The target is an AraC-type arabinose-binding/dimerisation domain-containing protein from Actinomycetes.

Target sequence, possibly one domain of the protein: MLIRLDDPPAVANVGVGVHGTTGLRDVFELPDLWQLHLYGYAAELTVGDTTHAIRPGRVSLIPPGARVEYRYRGRSEHLYAHFSAPGRARRAAYP

Starting antibody Fv, with VH and VL each numbered sequentially: VH: QVQLQQSGAELVKPGASVKLSCKASGYTFTDLVIQWVKQRPGQGLEWIGEIQAANGNTNYNQKFKGKATLTVDTSSSTAYMQLSSLTSEDSAVYYCANPFFDDDYWGQGTTLTVSS VL: DVVMTQTPLSLPVSLGDQASISCRSSQSLLGAFGINYLHWYLQKPGQSPKLLIYKGSKRFSGVPDRFSGSGSGTDFTLKISRVEAEDLGVYFCSQDDYLPITFGGGTKLEIK

In silico complex, binder last:
Amino acid sequence: MLIRLDDPPAVANVGVGVHGTTGLRDVFELPDLWQLHLYGYAAELTVGDTTHAIRPGRVSLIPPGARVEYRYRGRSEHLYAHFSAPGRARRAAYP
Amino acid sequence: QVQLQQSGAELVKPGASVKLSCKASGYTFTDLVIQWVKQRPGQGLEWIGEIQAANGNTNYNQKFKGKATLTVDTSSSTAYMQLSSLTSEDSAVYYCANPFFDDDYWGQGTTLTVSS
Amino acid sequence: DVVMTQTPLSLPVSLGDQASISCRSSQSLLGAFGINYLHWYLQKPGQSPKLLIYKGSKRFSGVPDRFSGSGSGTDFTLKISRVEAEDLGVYFCSQDDYLPITFGGGTKLEIK
């Protein structure tokens, strides 16, 4: 998939996310923002009928409105950035 | 390709400790989540716990806390399980595995016999 | 702990027969996308277990299409449409939605 960045992305949030401490499954959807995650853990990420392996050092780019399910293996920490990408852009839904 | 090579059979006395090894090759060790599974005849499979090779994070079956200690050595691409205070109930075949939907790999098993 | 109850314990068959193995979990294993965190393994004599079916119904790489998994939530079935000699061994169901990971008691598929 080709990605065209005519305008720079507008970053809404950056930080460190910690999950998997109160439950091993979470479902997420950000209706208006892209999500970039850099993982420090092993887990599973499901989008639709496809499950993807999460491993330390891998990244994902999740488009706005995508509903995803994470299956953690305990305390799971990642770096994230949430952003909007105004202008013309074409993106792969998954990493 | 990917191989999990386990250490050889052990014959030990009750009350002792043993350290079993699981050496990975043909794969990036830090991508693995090494799980340990106990199998006794007639008892089926029991999950002991797991260790994420990249960060050393562990999860234990509560039944095996105090019995099993999981570690990794990334420089040798080897996972270890130490079993302490051995009794005859610890006699079993022990597997290490990375049993995932896209990369299902199991070691050949290590037979542990605890006998006076 | 999630209890996995597997039936039958022993399943004698003739080659070419259909075989059916049941697995019931004490908790629902159903995720948000209809994905079930239930897996089937085959342990052939003298070998380690190998993944056969994952997420309830998906065949692992290299697994013949005579193997199928079905069911959802708490009730799951593994079917073999035409049993071959290489299919003999012990079948285990397993869940990994909850820790500790737990297994069914096993079903030994053997020749009558």
């Amino acid at each position: 998939m080709l990605i065209r960045l005519d305008d720079p992305p507008a970053v809404a949030n950056v930080g460190v996310g910690v999950h998997g401490t109160t439950g091993l499954r979470d479902v997420f959807e950000l209706p208006d923002l892209w999500q970039l995650h850099l993982y420090g853990y092993a887990a599973e990420l499901t989008v639709g009928d496809t499950t993807h392996a999460i491993r330390p050092g891998r990244v994902s780019l999740i488009p706005p409105g995508a509903r995803v399910e994470y299956r953690y293996r305990g305390r799971s920490e990642h770096l994230y950035a949430h952003f909007s990408a105004p202008g013309r852009a074409r993106r792969a839904a998954y990493p | 390709q990917v191989q999990l090579q386990q250490s050889g059979a052990e014959l030990v006395k009750p009350g002792a400790s043993v350290k079993l090894s699981c050496k990975a090759s043909g794969y990036t060790f830090t991508d693995l989540v090494i799980q340990w599974v106990k199998q006794r005849p007639g008892q089926g499979l029991e999950w002991i716990g797991e260790i994420q090779a990249a960060n050393g994070n562990t999860n234990y079956n509560q039944k095996f806390k105090g019995k099993a200690t999981l570690t990794v050595d990334t420089s040798s691409s080897t996972a270890y399980m130490q079993l302490s205070s051995l009794t005859s109930e610890d006699s079993a075949v022990y597997y290490c595995a990375n049993p995932f939907f896209d990369d299902d790999y199991w070691g050949q098993g290590t037979t542990l016999t605890v006998s006076s | 702990d999630v209890v996995m109850t597997q039936t039958p314990l022993s399943l004698p068959v003739s080659l070419g027969d259909q075989a059916s193995i049941s697995c019931r979990s004490s908790q629902s294993l159903l995720g948000a996308f209809g994905i079930n965190y239930l897996h089937w393994y085959l342990q052939k004599p003298g070998q380690s277990p190998k993944l056969l079916i994952y997420k309830g119904s998906k065949r692992f790489s290299g697994v013949p299409d005579r193997f199928s998994g079905s069911g959802s939530g708490t009730d799951f079935t593994l079917k073999i449409s035409r049993v071959e000699a290489e299919d003999l061994g012990v079948y285990f169901c397993s869940q990994d939605d909850y820790l500790p990971i737990t297994f069914g008691g096993g079903t030994k598929l053997e020749i009558k």

All structures and binding effects here are computed, not measured, so they may be mistaken.

What does VH V33I, in CDR-H1, do to the starting design?

Prediction: The variant is a poorer predicted binder. VH Val33 rests against Arg73, in a target loop. Isoleucine is only slightly larger, which suggests there is little spare room, but the variant's pose is too uncertain to show this.

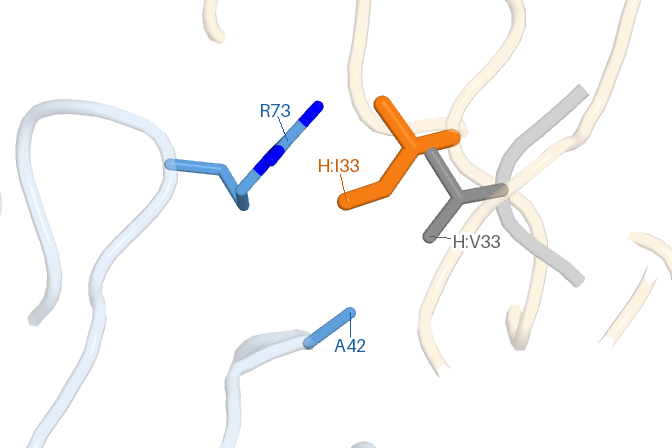
VH V33I near target Ala42 and Arg73, with the old side chain gray, the new one orange and target residues blue. Here and below, any dashes link polar atoms that lie close in one sampled model; the text counts only contacts that most of the models share.

How does VH Q52Y, in CDR-H2, compare with the start?

Prediction: It gives a much poorer predicted binder. VH Gln52 hydrogen-bonds to the backbone of target Ala42. A rigid aromatic ring may be unable to replace that slim, flexible amide, though no reliable placement emerges for the variant.

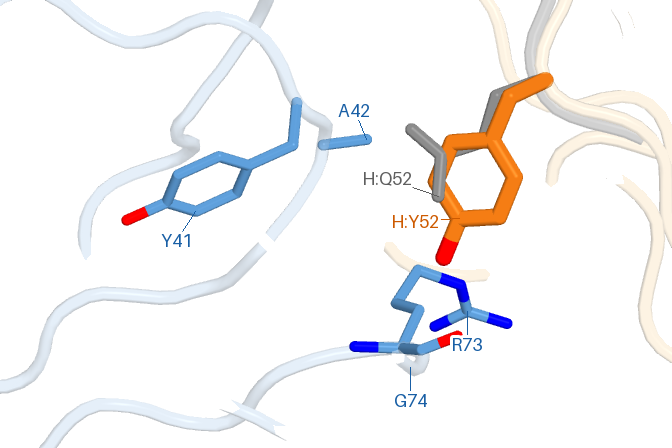
VH Q52Y laid onto the earlier design's pose, near target Tyr41, Ala42, Arg73 and Gly74.

What follows from reversing a charge in CDR-L2 with VL K58D?

Prediction: The result is a poorer predicted binder. VL Lys58 donates a hydrogen bond to the backbone of target Asp49. Aspartate cannot donate that bond and might be repelled by the target's acid, but the modelled complex is too doubtful to tell.

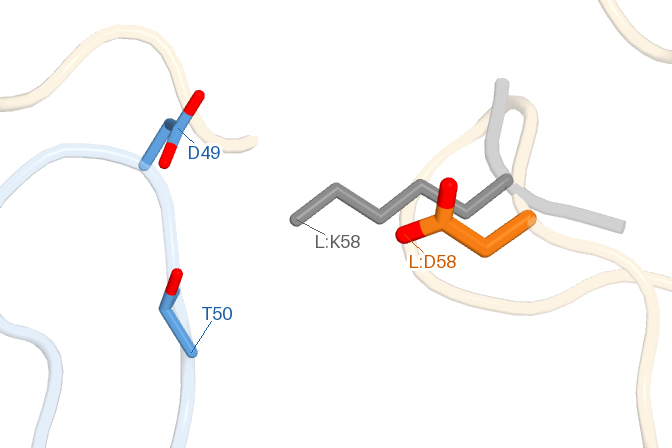
VL K58D beside target Asp49 and Thr50.

What happens when VH V33E is paired with VL Y37W, in CDR-L1?

Prediction: Together they make a much poorer predicted binder. VH Val33 contacts target Arg73, while VL Tyr37 lies against target Arg25 and Arg71 and hydrogen-bonds to Glu69, all on strands. Tryptophan adds bulk and lacks the hydroxyl, and glutamate puts a charge where a small nonpolar group sat. Without a dependable pose, either could be responsible.

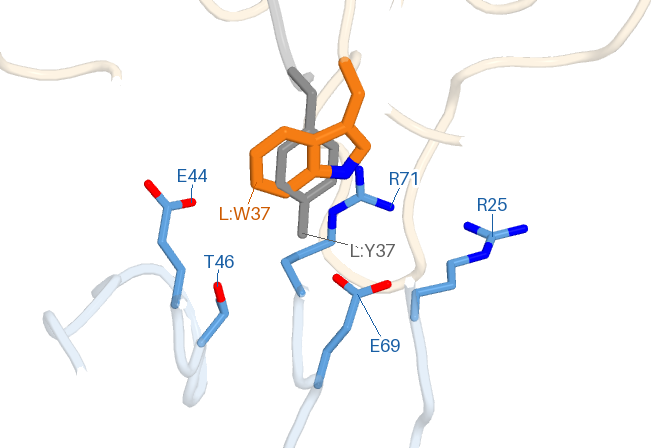
VL Y37W among target Arg25, Glu44, Thr46, Glu69 and Arg71.

How does the start respond to VH D31G in CDR-H1 with VL L30R in CDR-L1?

Prediction: This variant is a comparable predicted binder, and neither edit is kept. VH Asp31 lies against target Arg55 and bonds to it through its backbone, and VL Leu30 makes a backbone hydrogen bond to target Arg25. The replacements only graze these arginines, so the original bonds may contribute little.

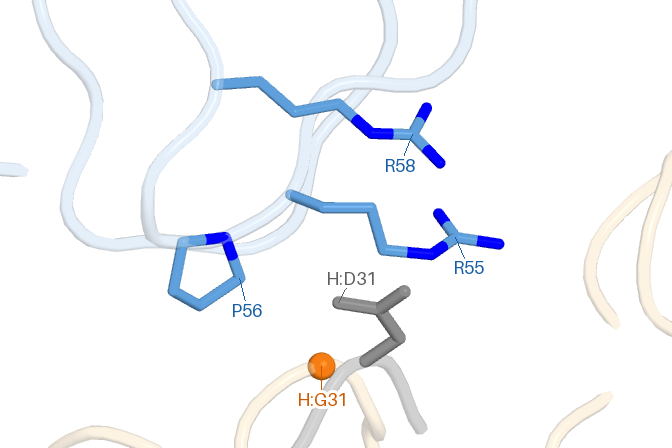
VH D31G near target Arg55, Pro56 and Arg58.

What is the effect of a longer side chain in CDR-H1, VH T30M?

Prediction: It yields a poorer predicted binder. Threonine and methionine both just brush target Pro56. Elsewhere, VH Asp31 gains a salt bridge with target Arg55, while VL Lys58 loses its bond to target Asp49. These mixed changes do not clearly explain the decline.

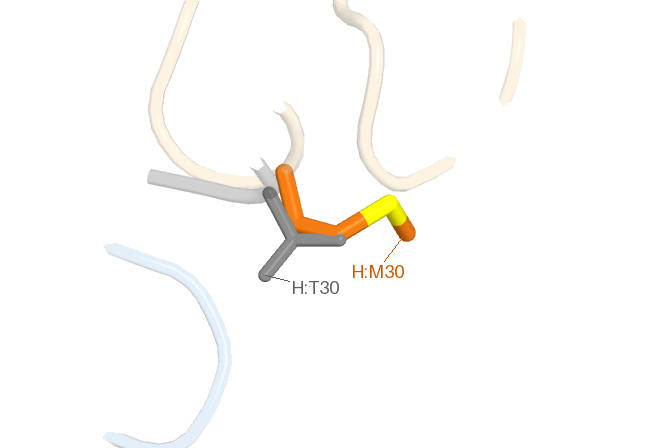
VH T30M, with no target residue close enough to be drawn.

What comes of VL G31S in CDR-L1 together with VL L99F in CDR-L3?

Prediction: The pair makes a better predicted binder. Where glycine hardly reached the target, VL Ser31 sits against Arg25 and hydrogen-bonds to Glu69. VL Phe99 keeps leucine's contact with target Leu24 and adds Arg73, plausibly because a flat ring suits both a nonpolar neighbour and the face of an arginine. VL Tyr37 loses its bond to target Glu69. The credit cannot be divided, and both edits enter the best design so far.

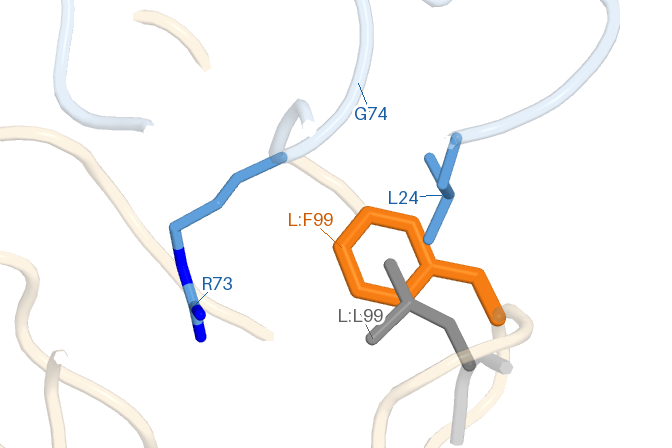
VL L99F beside target Leu24, Arg73 and Gly74.

With those edits in place, how does VL I101D, in CDR-L3, fare?

Prediction: It too is a better predicted binder, and the edit is carried forward. Isoleucine only skims target Arg73, whereas VL Asp101 forms a salt bridge with it, the likely source of the gain. VL Asp96 also picks up a backbone hydrogen bond to that arginine and VH Glu50 settles against it, while VH Val33 loses contact.

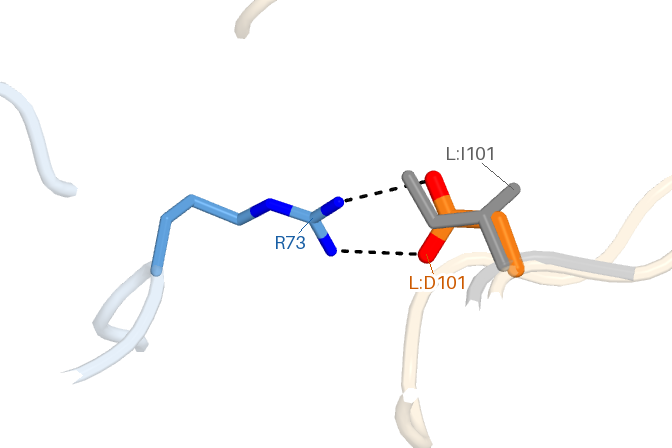
VL I101D next to target Arg73.

What if VH F101L in CDR-H3 is combined with VL F33W in CDR-L1?

Prediction: A much poorer predicted binder results. VH Phe101 covers target Glu44, Thr51, His52 and Ala53, but leucine reaches only Glu44 and Ala53. VL Phe33 spans target Val27, Thr46, Arg67, Val68 and Glu69. Tryptophan there adds Gly48 but gives up both valines and a backbone bond to Glu69. Phenylalanine may fit each surface best, though the edits are not tested apart.

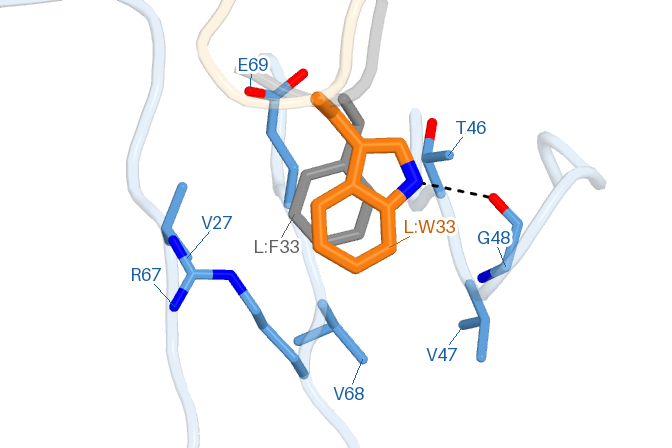
VL F33W over target Val27, Thr46, Arg67, Val68 and Glu69.

How does the design take the replacement of two acids, VH D31N and VL D96S in CDR-L3?

Prediction: It becomes a much poorer predicted binder. VH Asn31 retains only a faint contact with target Arg55. VL Ser96 loses aspartate's salt bridge to target Arg71 and its backbone bonds to Arg71 and Arg73, and VL Ser31 and Ala32 lose their bonds to target Glu69. VL Asp97 pairs with target Arg71 instead, apparently without compensating. Since an earlier variant tolerated glycine at VH 31, the VL edit is the likelier cause.

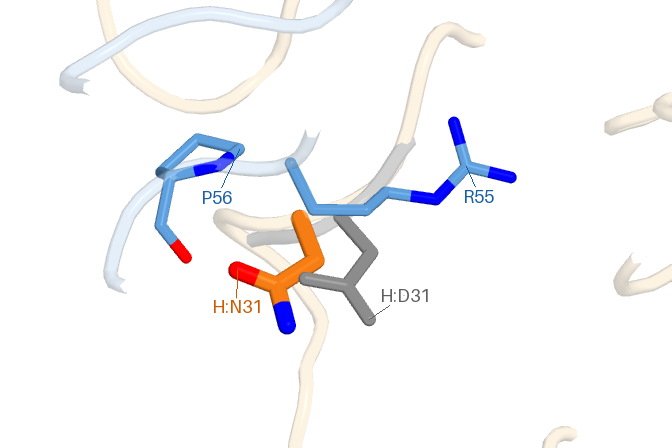
VH D31N near target Arg55 and Pro56.

What does removing two tyrosines do, with VH Y27A in CDR-H1 and VL Y37G?

Prediction: This leaves a poorer predicted binder than the best design so far. VH 27 has no lasting contact with the target before or after. VL Tyr37 lies against target Arg25 and Arg71, and glycine reaches neither. Losing that ring probably matters, although the VH edit could also disturb its own loop.

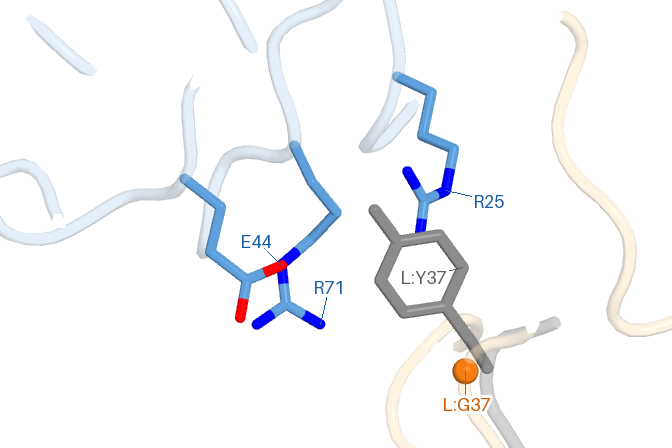
VL Y37G near target Arg25, Glu44 and Arg71.

What happens when an acid in CDR-H2 becomes an amide, with VH E50Q?

Prediction: The variant is a better predicted binder and becomes the best design so far. VH Glu50 forms a salt bridge with target Arg73. Glutamine stays against that residue and hydrogen-bonds to both its side chain and its backbone. With VL Asp101 already supplying a countercharge, an amide that can both donate and accept may be more useful than another acid. The rest of CDR-H2 changes partners: VH Gln52 and Asn57 engage target Arg75, while bonds from this loop to target Gly40 and Ala42 disappear, as does the one from VH Asn59 to Arg73.

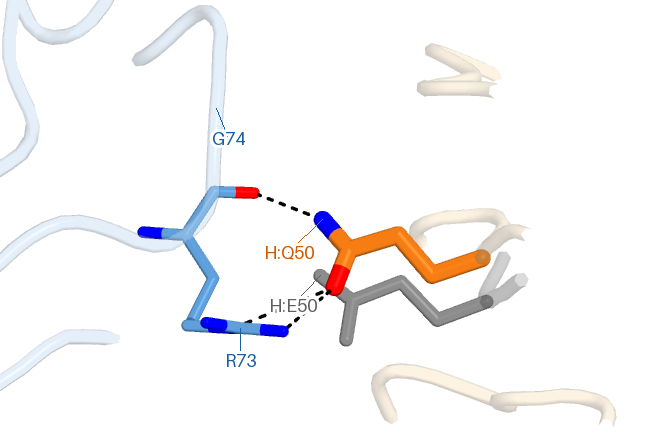
VH E50Q beside target Arg73 and Gly74.

How does the opposite swap, VH Q52E, fare alongside VL I35L in CDR-L1?

Prediction: The combination is a poorer predicted binder. VH Gln52 now hydrogen-bonds to the backbone of target Arg73 and Arg75. Glutamate, which cannot donate to backbone carbonyls, turns instead to target Tyr41 and Ala42, and VH Asn57 also lets go of Arg75. VL Leu35 makes weaker contact with target Thr46 than isoleucine does, so either edit may contribute.

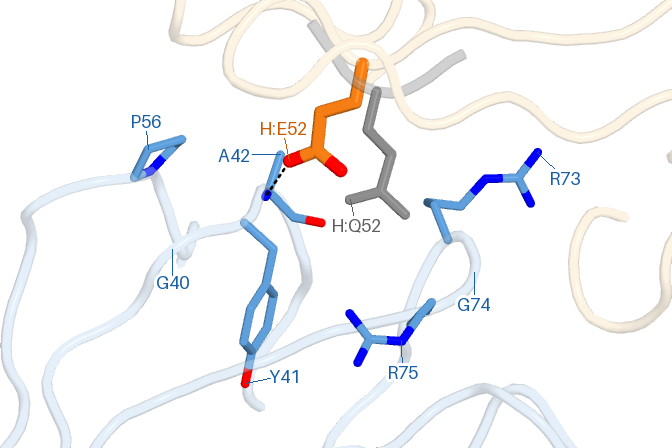
VH Q52E among target Tyr41, Ala42, Arg73 and Arg75.

What do VL Y37L and VL D101S do together?

Prediction: They produce a much poorer predicted binder. VL Leu37 still touches target Arg25 and Arg71 but lacks the hydrogen bond that tyrosine now makes to Glu44. VL Ser101 loses the salt bridge to target Arg73, and VH Gln50 and Gln52 also lose bonds to that residue. This fits a role for VL Asp101 in holding the arginine in place, though the tyrosine's share is unknown.

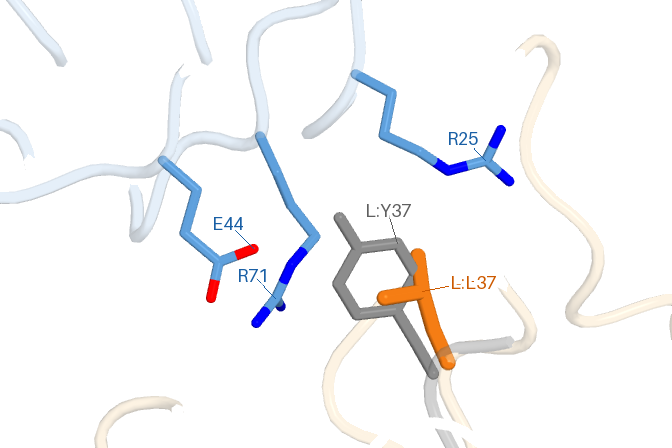
VL Y37L near target Arg25, Glu44 and Arg71.

What is the effect of two basic residues, VH F101R and VL F99K?

Prediction: The variant is a much poorer predicted binder. VH Phe101 rests on target Glu44, and VL Phe99 on target Leu24, Arg73 and Gly74. Arginine could in principle pair with Glu44, while lysine would bring like charge close to Arg73. The pose is too unreliable to confirm either idea.

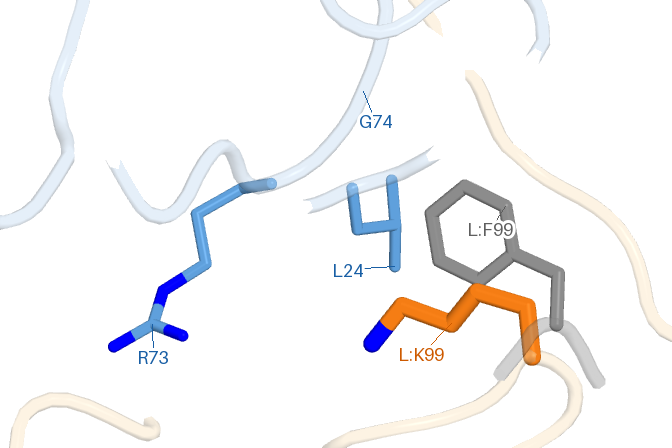
VL F99K near target Leu24, Arg73 and Gly74.

How does VL F99N fare on its own?

Prediction: Asparagine gives a much poorer predicted binder. It only grazes target Leu24 and abandons the ring's contacts with Arg73 and Gly74. VH Gln52 also slips from target Arg73 and Arg75 back to Ala42, and a new salt bridge between VH Asp102 and target Arg55 does not make up the loss. This single edit suggests that VL 99 needs a large nonpolar side chain.

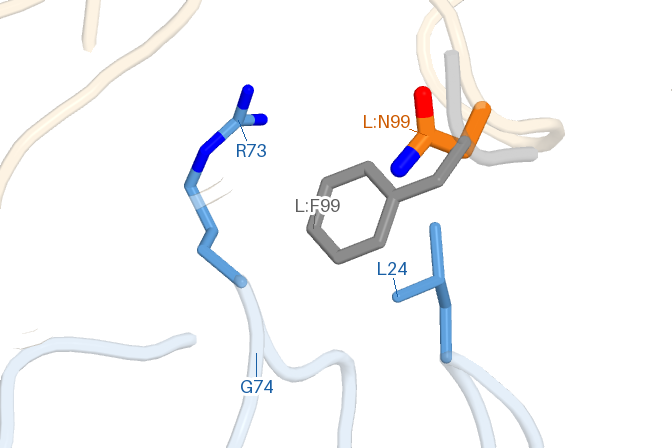
VL F99N beside target Leu24, Arg73 and Gly74.

What changes with VH N57Q in CDR-H2 and VL A32Y in CDR-L1?

Prediction: The variant is neither a better nor a poorer predicted binder, and the edits are not kept. VH Gln57 still touches target Arg75 but loses asparagine's bond to its backbone. VL Tyr32 preserves the backbone bond to target Glu69, contacts Val27 and hydrogen-bonds to Arg67. Meanwhile VL Phe33 leaves target Val27 and VH Phe101 leaves target Glu44, so gains and losses may cancel.

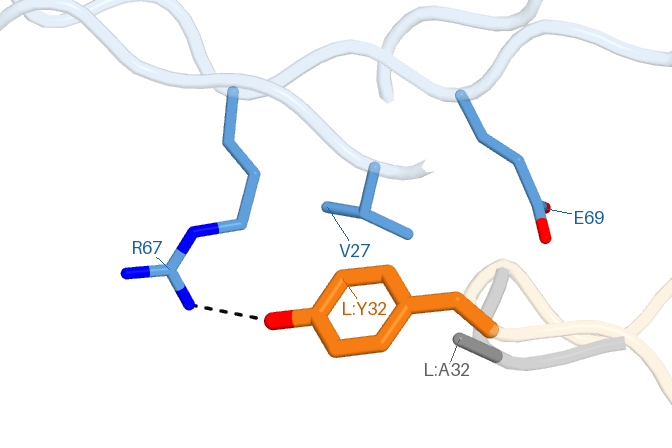
VL A32Y near target Val27, Arg67 and Glu69.

What does a positive charge in CDR-H2, VH N55K, bring?

Prediction: It gives about as good a predicted binder as the best design so far, which stays unchanged. VH Asn55 only brushes target Gly40 and Arg75, whereas lysine forms a salt bridge with Glu77. An ion pair at the rim may gain little over contact with water.

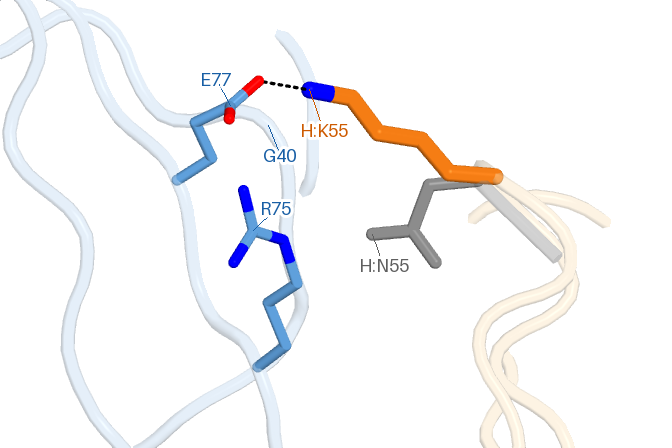
VH N55K near target Gly40, Arg75 and Glu77.

The best design overall carries VH E50Q with VL G31S, L99F and I101D. It is a much better predicted binder than the start, and its interface is modelled with confidence.

Final sequence: VH: QVQLQQSGAELVKPGASVKLSCKASGYTFTDLVIQWVKQRPGQGLEWIGQIQAANGNTNYNQKFKGKATLTVDTSSSTAYMQLSSLTSEDSAVYYCANPFFDDDYWGQGTTLTVSS VL: DVVMTQTPLSLPVSLGDQASISCRSSQSLLSAFGINYLHWYLQKPGQSPKLLIYKGSKRFSGVPDRFSGSGSGTDFTLKISRVEAEDLGVYFCSQDDYFPDTFGGGTKLEIK

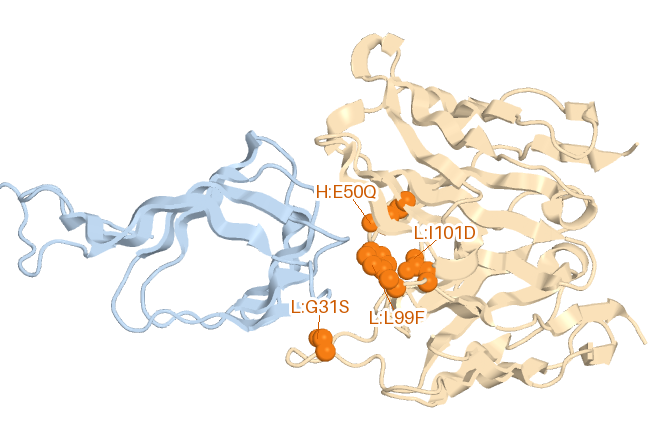
The whole final complex, with the target pale blue, the binder pale orange and the side chains that differ from the start as orange spheres.

The predictions favor a binder that surrounds target Arg73 with complementary chemistry: an acid at VL 101, a phenylalanine at VL 99 that also reaches target Leu24, and a neutral amide at VH 50. Amides at VH 52 and 57 continue the hydrogen bonding along the backbone of that target loop to Arg75.

On the target's strands, they favor acids at VL 96 and 97 for Arg71 and Arg25, with VL Tyr37 lying against both arginines. A small hydroxyl at VL 31 and the backbone of VL 32 and 33 engage target Glu69. VL Phe33 and Ile35 cover the surface around target Thr46, while VH Phe101 and VL Lys55 meet target Glu44. Much of this support comes from paired edits or modelled contacts alone, so it is less certain position by position.

The predictions argue against a small polar or basic residue at VL 99, tyrosine at VH 52, isoleucine at VH 33, and replacing the acids and aromatic rings that face the arginines. Extra contacts at the rim, such as lysine at VH 55, bring no evident predicted gain.